# A minibinder against a Bacillota nucleotidyltransferase domain protein

The target was a nucleotidyltransferase domain protein from Bacillota.

Target sequence: MPNEMEMAIIQTLRPALHPFAIYLFGSAAFGALRPDSDIDIAFVSDGKPHDPYELFRLAGELAGKLGRDVDLVDLRQANTVFQAQVVSSGKVIDCGDERKRAEFEMRTLKMYAKLNEERAPVLKRIAESGSVYET

Starting binder: DDEFSEDSIDFMIEAMSIIRDPNLSNEEAADLLAERVREFREENDPEEFRELKRIVLEAFLIRVEARAARAR

Modelled complex:
């Protein structure tokens, strides 16, 4: 069951952005909010990307309602590493289409895994070149 | 390109629910995931199974890192 903060987020974002998933990430995801902590929110929707000024305005509206700064992220526009982190360790507070959410998460993690495969040889060479003792 | 079977989607819905569950220890989450992976393997295409196992491992490792960072 969403708490009062989460309900305010859902009620503000759902009609404006029509997301199929909303996540909390950062401190809010773990229930570790301090009084001065930002509320970190990510959403995923279909269709054309949302206007950045609309997202800024919505974040301001939520900040007014919640009494703290809000970071509102269009997750599709974020990089793959960030996407993977949010879907794997975030809190799902709203889901309009569970199957679409799962497909997005699967695609994200597939791309993340592929990125790690492409980076692994380079990272290994850097680690090996940093050997402490070259004779 | 990213076409997923209904069984794969059903599996991932449950797997990600386990991975994101804050009330499970990493060991408990790993045990539950291992059980679900075994059940999926027995009833599905081997190549599709390998891909999903890789995806779940990546997500699980992110969970482990995030919890370690939170504990510090």
């Amino acid at each position: 069951m969403p708490n009062e903060m989460e309900m305010a987020i859902i009620q503000t974002l759902r009609p404006a952005l029509h997301p199929f998933a909303i996540y909390l990430f950062g401190s809010a995801a773990f229930g570790a909010l301090r009084p001065d902590s930002d509320i970190d929110i990510a959403f995923v929707s279909d269709g054309k990307p949302h206007d950045p000024y609309e997202l800024f305005r919505l974040a301001g509206e939520l900040a007014g309602k919640l009494g703290r700064d809000v970071d509102l992220v269009d997750l599709r526009q974020a990089n793959t590493v960030f996407q993977a982190q949010v879907v794997s360790s975030g809190k799902v507070i709203d889901c309009g289409d569970e199957r679409k959410r799962a497909e997005f998460e699967m695609r994200t993690l597939k791309m993340y895994a592929k990125l790690n495969e492409e980076r692994a040889p380079v990272l290994k060479r850097i680690a090996e070149s940093g050997s402490v003792y070259e004779t | 390109d990213d076409e997923f079977s209904e069984d794969s989607i059903d599996f991932m819905i449950e797997a990600m629910s386990i991975i994101r569950d804050p009330n499970l220890s990493n060991e408990e989450a790993a045990d539950l995931l291992a059980e679900r992976v075994r059940e999926f393997r027995e009833e599905n295409d081997p190549e599709e199974f390998r891909e999903l196992k890789r995806i779940v491992l990546e997500a699980f490792l992110i969970r482990v890192e995030a919890r370690a960072a939170r504990a510090r």

All structures, and all judgments of whether binding rose, fell or held steady, came from computation rather than measurement.

## The first and third helices

The first variant put alanine in place of the binder's Leu52, glycine in place of Ile62 and histidine in place of Arg70. Predicted affinity was far lower than for the starting baseline. Ile62 had nestled against the target's Ala84, Gln85, Ser88 and Tyr112, whereas glycine only grazed Ser88 and Ser89. His70 still met the target's Phe30, and Leu52 had little contact to lose, so the vacancy at 62 seemed the likeliest cause.

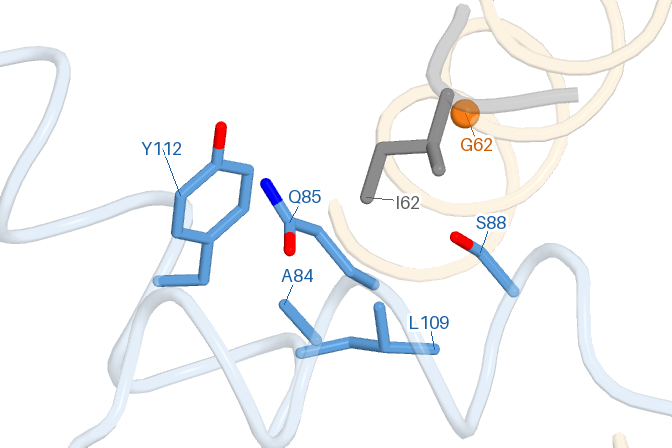
Glycine in place of Ile62 near the target's Ala84, Gln85, Ser88 and Tyr112, with the old side chain gray, the new orange and target residues blue. Dashes in these pictures mark polar contacts in a single prediction; the discussion ignores those that don't recur across predictions.

Asparagine in place of Phe4, with valine in place of both Ile55 and Ala59, was computed to be strongly unfavorable. No reliable pose emerged. Phe4 had covered the target's Glu103, Met106 and Arg107, while Ile55 and Ala59 both met its Leu109. A small polar residue may have been a poor substitute for the ring, or valine may have crowded position 59.

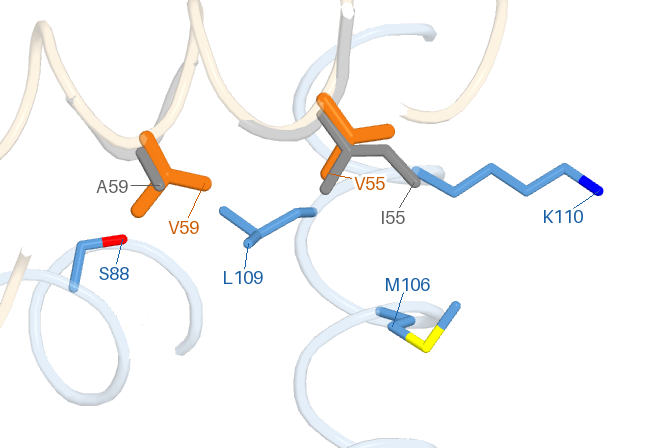
Valines at 55 and 59, overlaid on the earlier pose by the target's Met106, Leu109 and Lys110.

With aspartate in place of Ile9, proline in place of Arg20 and methionine in place of Ile62, predicted affinity was much lower and the pose uncertain. Ile9 had lain against the target's Arg99 and Glu103. Arg20 had formed a salt bridge with the target's Glu105 and a hydrogen bond to its Val87 backbone. Proline can do neither and tends to disrupt helices, though the blame could not be apportioned.

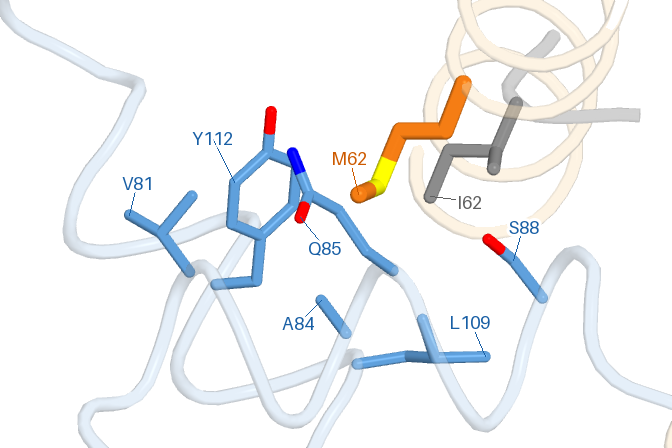
Methionine in place of Ile62 among the target's Ala84, Gln85, Ser88 and Tyr112.

Tryptophan in place of Phe4, leucine in place of Glu6 and alanine in place of Ile9 also gave a far lower predicted affinity. Despite its size, tryptophan kept only the target's Met106 among Phe4's partners. Leu6 touched the target's Arg99 without the former salt bridge, and Ala9 no longer reached Glu103. Thinner packing at this end of the binder was a plausible explanation.

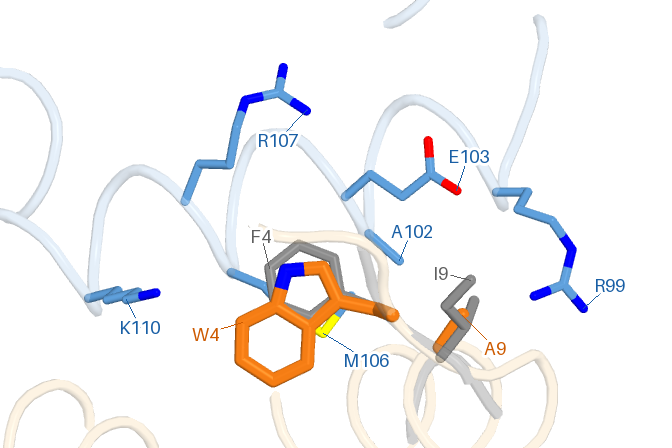
Tryptophan at 4 and alanine at 9 by the target's Arg99, Glu103, Met106 and Arg107.

Predicted affinity was essentially unchanged with alanine in place of Ile55, methionine in place of Glu58 and glutamine in place of Arg70, and the baseline stood. Ala55 kept the target's Leu109 but lost Lys110, with which the binder's Glu51 now formed a salt bridge. Met58 lay along the target's Tyr112, Ala113 and Asn116, giving up a hydrogen bond to the last, and Gln70 retained Phe30. Gains and losses may have balanced.

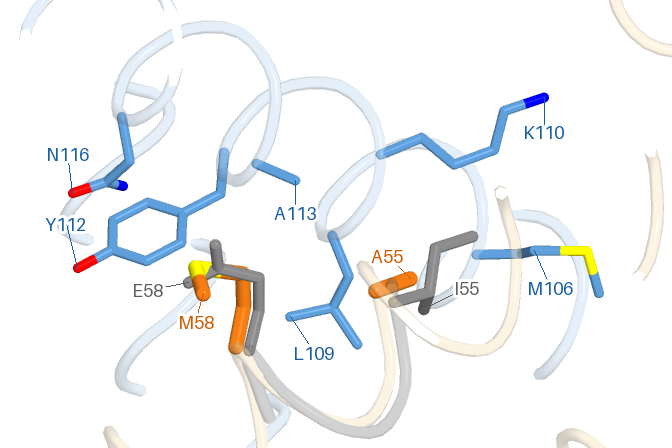
Methionine at 58 and alanine at 55 facing the target's Leu109, Lys110, Tyr112 and Ala113.

Threonine in place of Asp2, histidine in place of Ile9 and arginine in place of Ile13 were together computed to be very unfavorable. The binder could not be placed reliably. Asp2 had paired with the target's Lys110, and Ile13 had rested on its Glu98 and Ala102. Both isoleucines probably suited the hydrocarbon portions of the target's helix better than their polar replacements did.

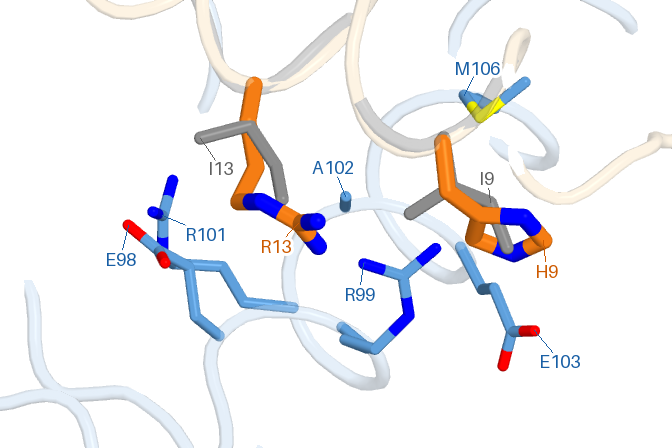
Histidine at 9 and arginine at 13, overlaid on the earlier pose near the target's Glu98, Arg99, Ala102 and Glu103.

## Around the target's Ser88 and Tyr112

Predicted affinity was higher with isoleucine in place of Glu58, glycine in place of Leu61 and asparagine in place of Arg63. These swaps were carried forward as the new baseline. Ile58 lost glutamate's hydrogen bond but offered a nonpolar surface to the target's Tyr112 and Ala113. Asn63 hydrogen-bonded to the target's Ser88 backbone, where arginine had made no lasting contact. Position 61 stayed out of contact, and no single swap could claim the gain.

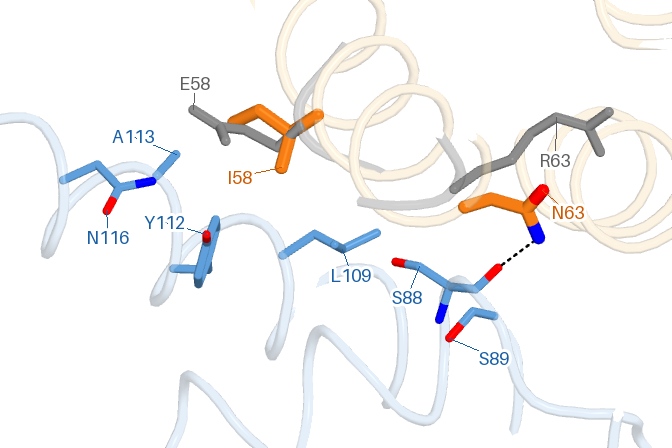
Isoleucine at 58 and asparagine at 63 with the target's Ser88, Tyr112 and Ala113.

Alanine in place of Ile13, glutamate in place of Arg20 and lysine in place of Ala59 left predicted affinity far lower. The pose shifted, and Ala13 scarcely reached the target's Glu98 and Ala102. Glu20 paired with the target's Arg101, while Lys59 took over Arg20's bonds to Val87 and Glu105. The binder's Met16 left the target's Leu109, suggesting that the new charge pairs came at the expense of close packing.

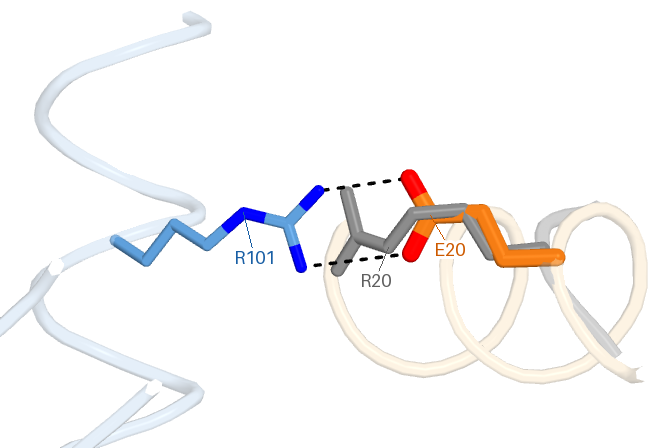
Glutamate in place of Arg20 beside the target's Arg101, with the old binder overlaid on the new pose.

Glutamine in place of Leu32, arginine in place of Glu39 and leucine in place of Arg54 were computed to be neutral and were not kept. Positions 32 and 39, on the second helix, had no stable target contact before or after. Leu54 forfeited a salt bridge to the target's Glu117, which therefore appeared dispensable.

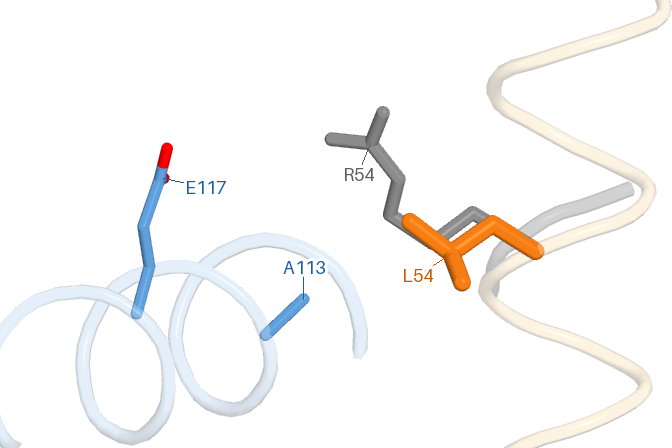
Leucine in place of Arg54 near the target's Ala113 and Glu117.

The baseline also survived glutamate in place of Asp10, methionine in place of Ile58 and serine in place of Arg70, which left predicted affinity about level. Glu10 dropped the salt bridge to the target's Arg99, and Ser70 kept its Phe30 but not Ser27. Met58 preserved the packing on the target's Tyr112 and Ala113 and added Leu109, so either aliphatic side chain seemed acceptable there.

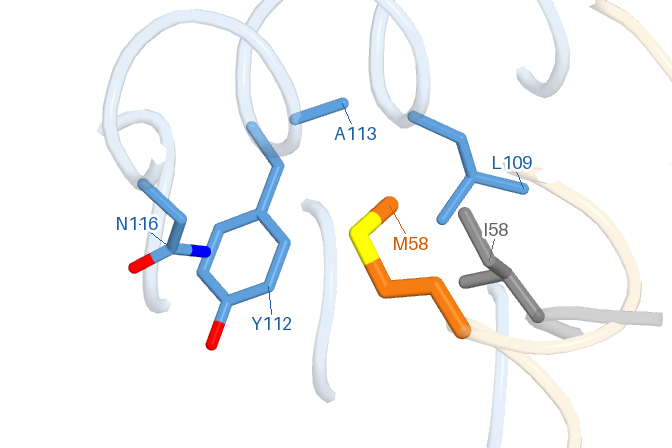
Methionine in place of Ile58 against the target's Leu109, Tyr112 and Ala113.

A variant with isoleucine in place of Glu6, glutamate in place of Asn63 and aspartate in place of Arg67 was computed to be highly unfavorable. Ile6 merely brushed the target's Arg99, its former salt-bridge partner. Glu63 touched the target's Ser88 and Ser89 without the backbone hydrogen bond, and Asp67 lost Phe30. Carboxylates are costly to strip of water and may have suited these uncharged surfaces poorly.

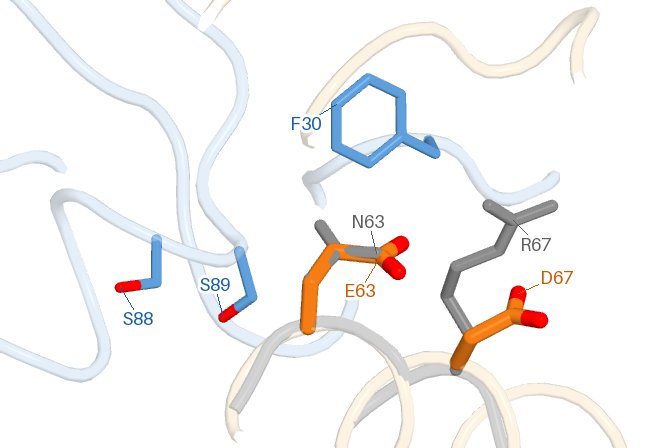
Glutamate at 63 and aspartate at 67 near the target's Phe30, Ser88 and Ser89.

## The face bearing the target's Met106 and Leu109

Predicted affinity was again much lower when isoleucine in place of Glu6 was combined with phenylalanine in place of Ile9 and lysine in place of Met12. No dependable pose was found. Met12 had lain on the target's Met106, a nonpolar partner ill-matched to a charge, and phenylalanine may have been the wrong shape for Ile9's site.

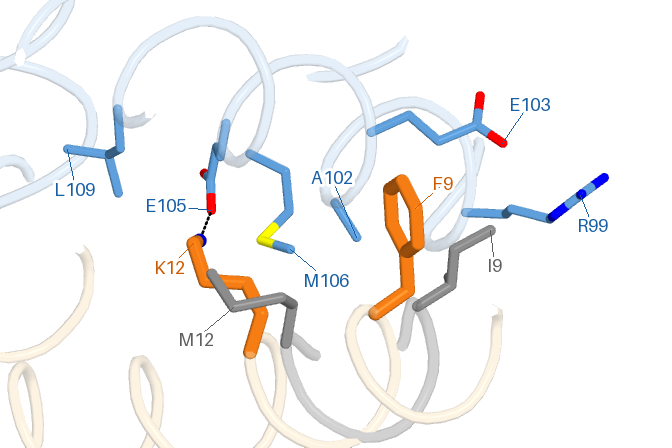
Phenylalanine at 9 and lysine at 12 by the target's Arg99, Glu103 and Met106.

Glycine in place of Ala34, leucine in place of Val37 and leucine in place of Ile55 were computed to be favorable, and this variant became the baseline. Neither second-helix position held a contact with the target. Leu55 met the target's Met106, Leu109 and Lys110, just as isoleucine had in the previous baseline. A better fit or altered packing within the binder was possible, but the contacts did not explain the gain.

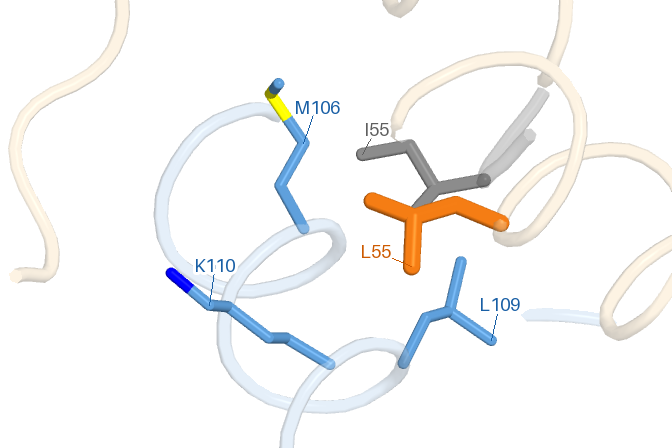
Leucine in place of Ile55 against the target's Met106, Leu109 and Lys110.

Valine in place of Ile19, alanine in place of Arg54 and arginine in place of Ala59 gave a sharply lower predicted affinity. Val19 lost a faint contact with the target's Ser88, and Ala54 the seemingly expendable bridge to Glu117. Like lysine before it, Arg59 reached the target's Val87 backbone and Glu105 in a shifted pose. The binder's Arg20 lost its hydrogen bond and Met16 again left the target's Leu109, suggesting that position 59 needed to stay small.

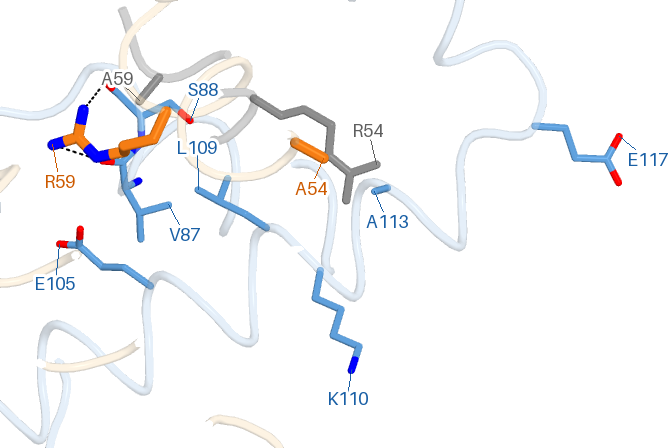
Arginine at 59 and alanine at 54 with the target's Val87, Glu105, Leu109 and Glu117.

The combination of alanine in place of Ile9, aspartate in place of Met16 and tyrosine in place of Ile58 was computed to be markedly unfavorable. Ala9 once more lost the target's Glu103. Asp16 exchanged packing on the target's Leu109 for a salt bridge with Arg101, uncomfortably near the like charge of Glu105. Tyr58 kept isoleucine's partners and added the target's Asn116, so suspicion fell mainly on the first helix.

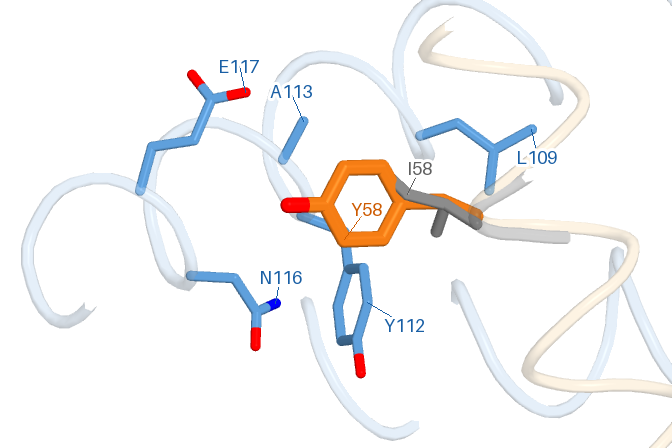
Tyrosine in place of Ile58 beside the target's Tyr112, Ala113 and Asn116.

## The rim and the target's Phe30

Predicted affinity held steady with aspartate in place of Glu6, serine in place of Leu57 and arginine in place of Asn63, so the baseline remained. Asp6 formed a salt bridge to the target's Arg99, which Glu6 by now hardly touched. Ser57 lost the target's Tyr133, and Arg63 gave up the hydrogen bond to its Ser88. Either those contacts mattered little or the bridge compensated.

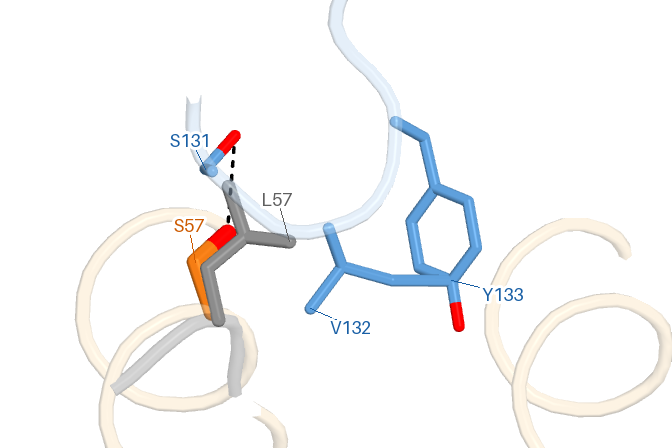
Serine in place of Leu57 near the target's Ser131, Val132 and Tyr133.

Alanine in place of Met12, lysine in place of Ile62 and phenylalanine in place of Arg70 were computed to make little difference and were not adopted. Ala12 still touched the target's Met106. Lys62 kept the target's Ala84, Ser88 and Tyr112 and hydrogen-bonded to the tyrosine, its long hydrocarbon stem apparently standing in for isoleucine. Phe70 traded a hydrogen bond to the target's Ser27 for broader packing around Phe30.

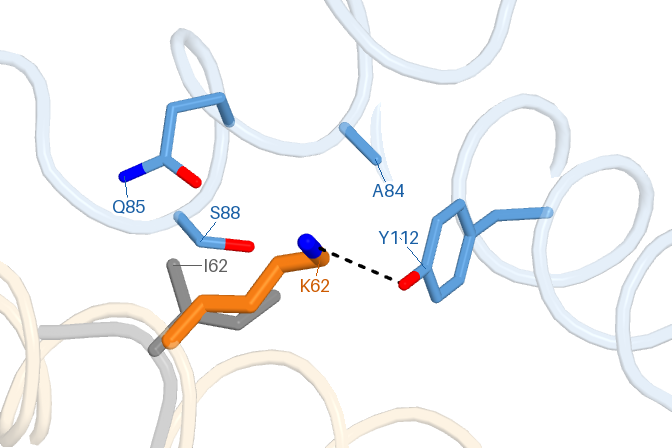
Lysine in place of Ile62 among the target's Ala84, Gln85, Ser88 and Tyr112.

With aspartate in place of Glu6, leucine in place of Arg67 and alanine in place of Arg70, predicted affinity was much the same, and the baseline was retained. Asp6 again paired with the target's Arg99. Leu67 and Ala70 both stayed on its Phe30, although the hydrogen bond to Ser27 disappeared. Neither positive charge seemed necessary.

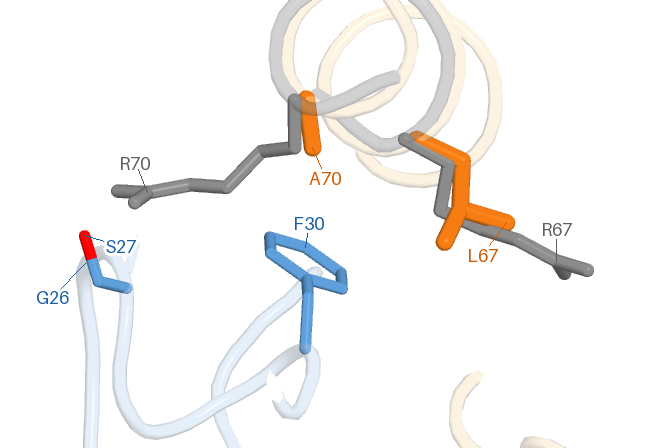
Alanine at 70 and leucine at 67 by the target's Gly26, Ser27 and Phe30.

## The interface as a whole

The best design carried Gly34, Leu37, Leu55, Ile58, Gly61 and Asn63. Its predicted affinity was higher than that of the starting binder, and its interface was modelled with confidence.

Final binder: DDEFSEDSIDFMIEAMSIIRDPNLSNEEAADLLGERLREFREENDPEEFRELKRLVLIAFGINVEARAARAR

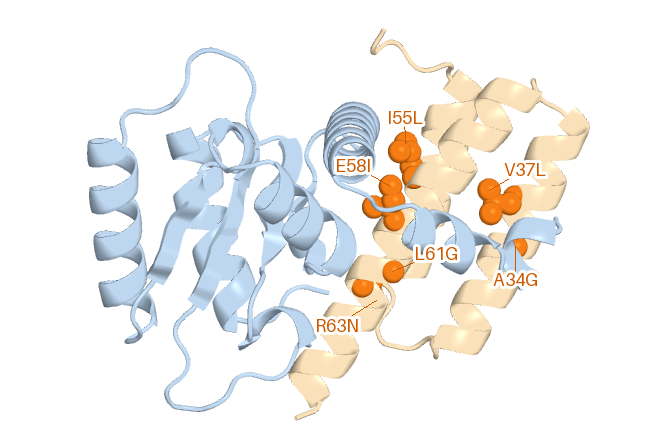
The final complex, with the target pale blue, the binder pale orange and side chains that differ from the start as orange spheres.

Although swaps were always tested in groups, the predictions favored nonpolar packing along the target's helical face from Glu98 to Ala113. The binder's Phe4, Ile9, Ile13 and Met16 supplied it on one side, with Arg20 securing the target's Val87 backbone and Glu105. Every variant that altered one of these five was predicted to bind much more weakly. On the third helix, the predictions favored leucine at 55, isoleucine or methionine at 58, a small alanine at 59, and enough side chain at 62 to span the target's Ala84, Ser88 and Tyr112. Asparagine suited 63, though arginine was tolerated. Positions 54, 57 and 70 appeared permissive, and an acidic residue was the safer choice at 6.

The changes to avoid, by these predictions, were long basic residues at 59, glycine at 62, charges at 12 or 16, and acids at 63 or 67. New salt bridges did not rescue computed binding when the central packing was disturbed.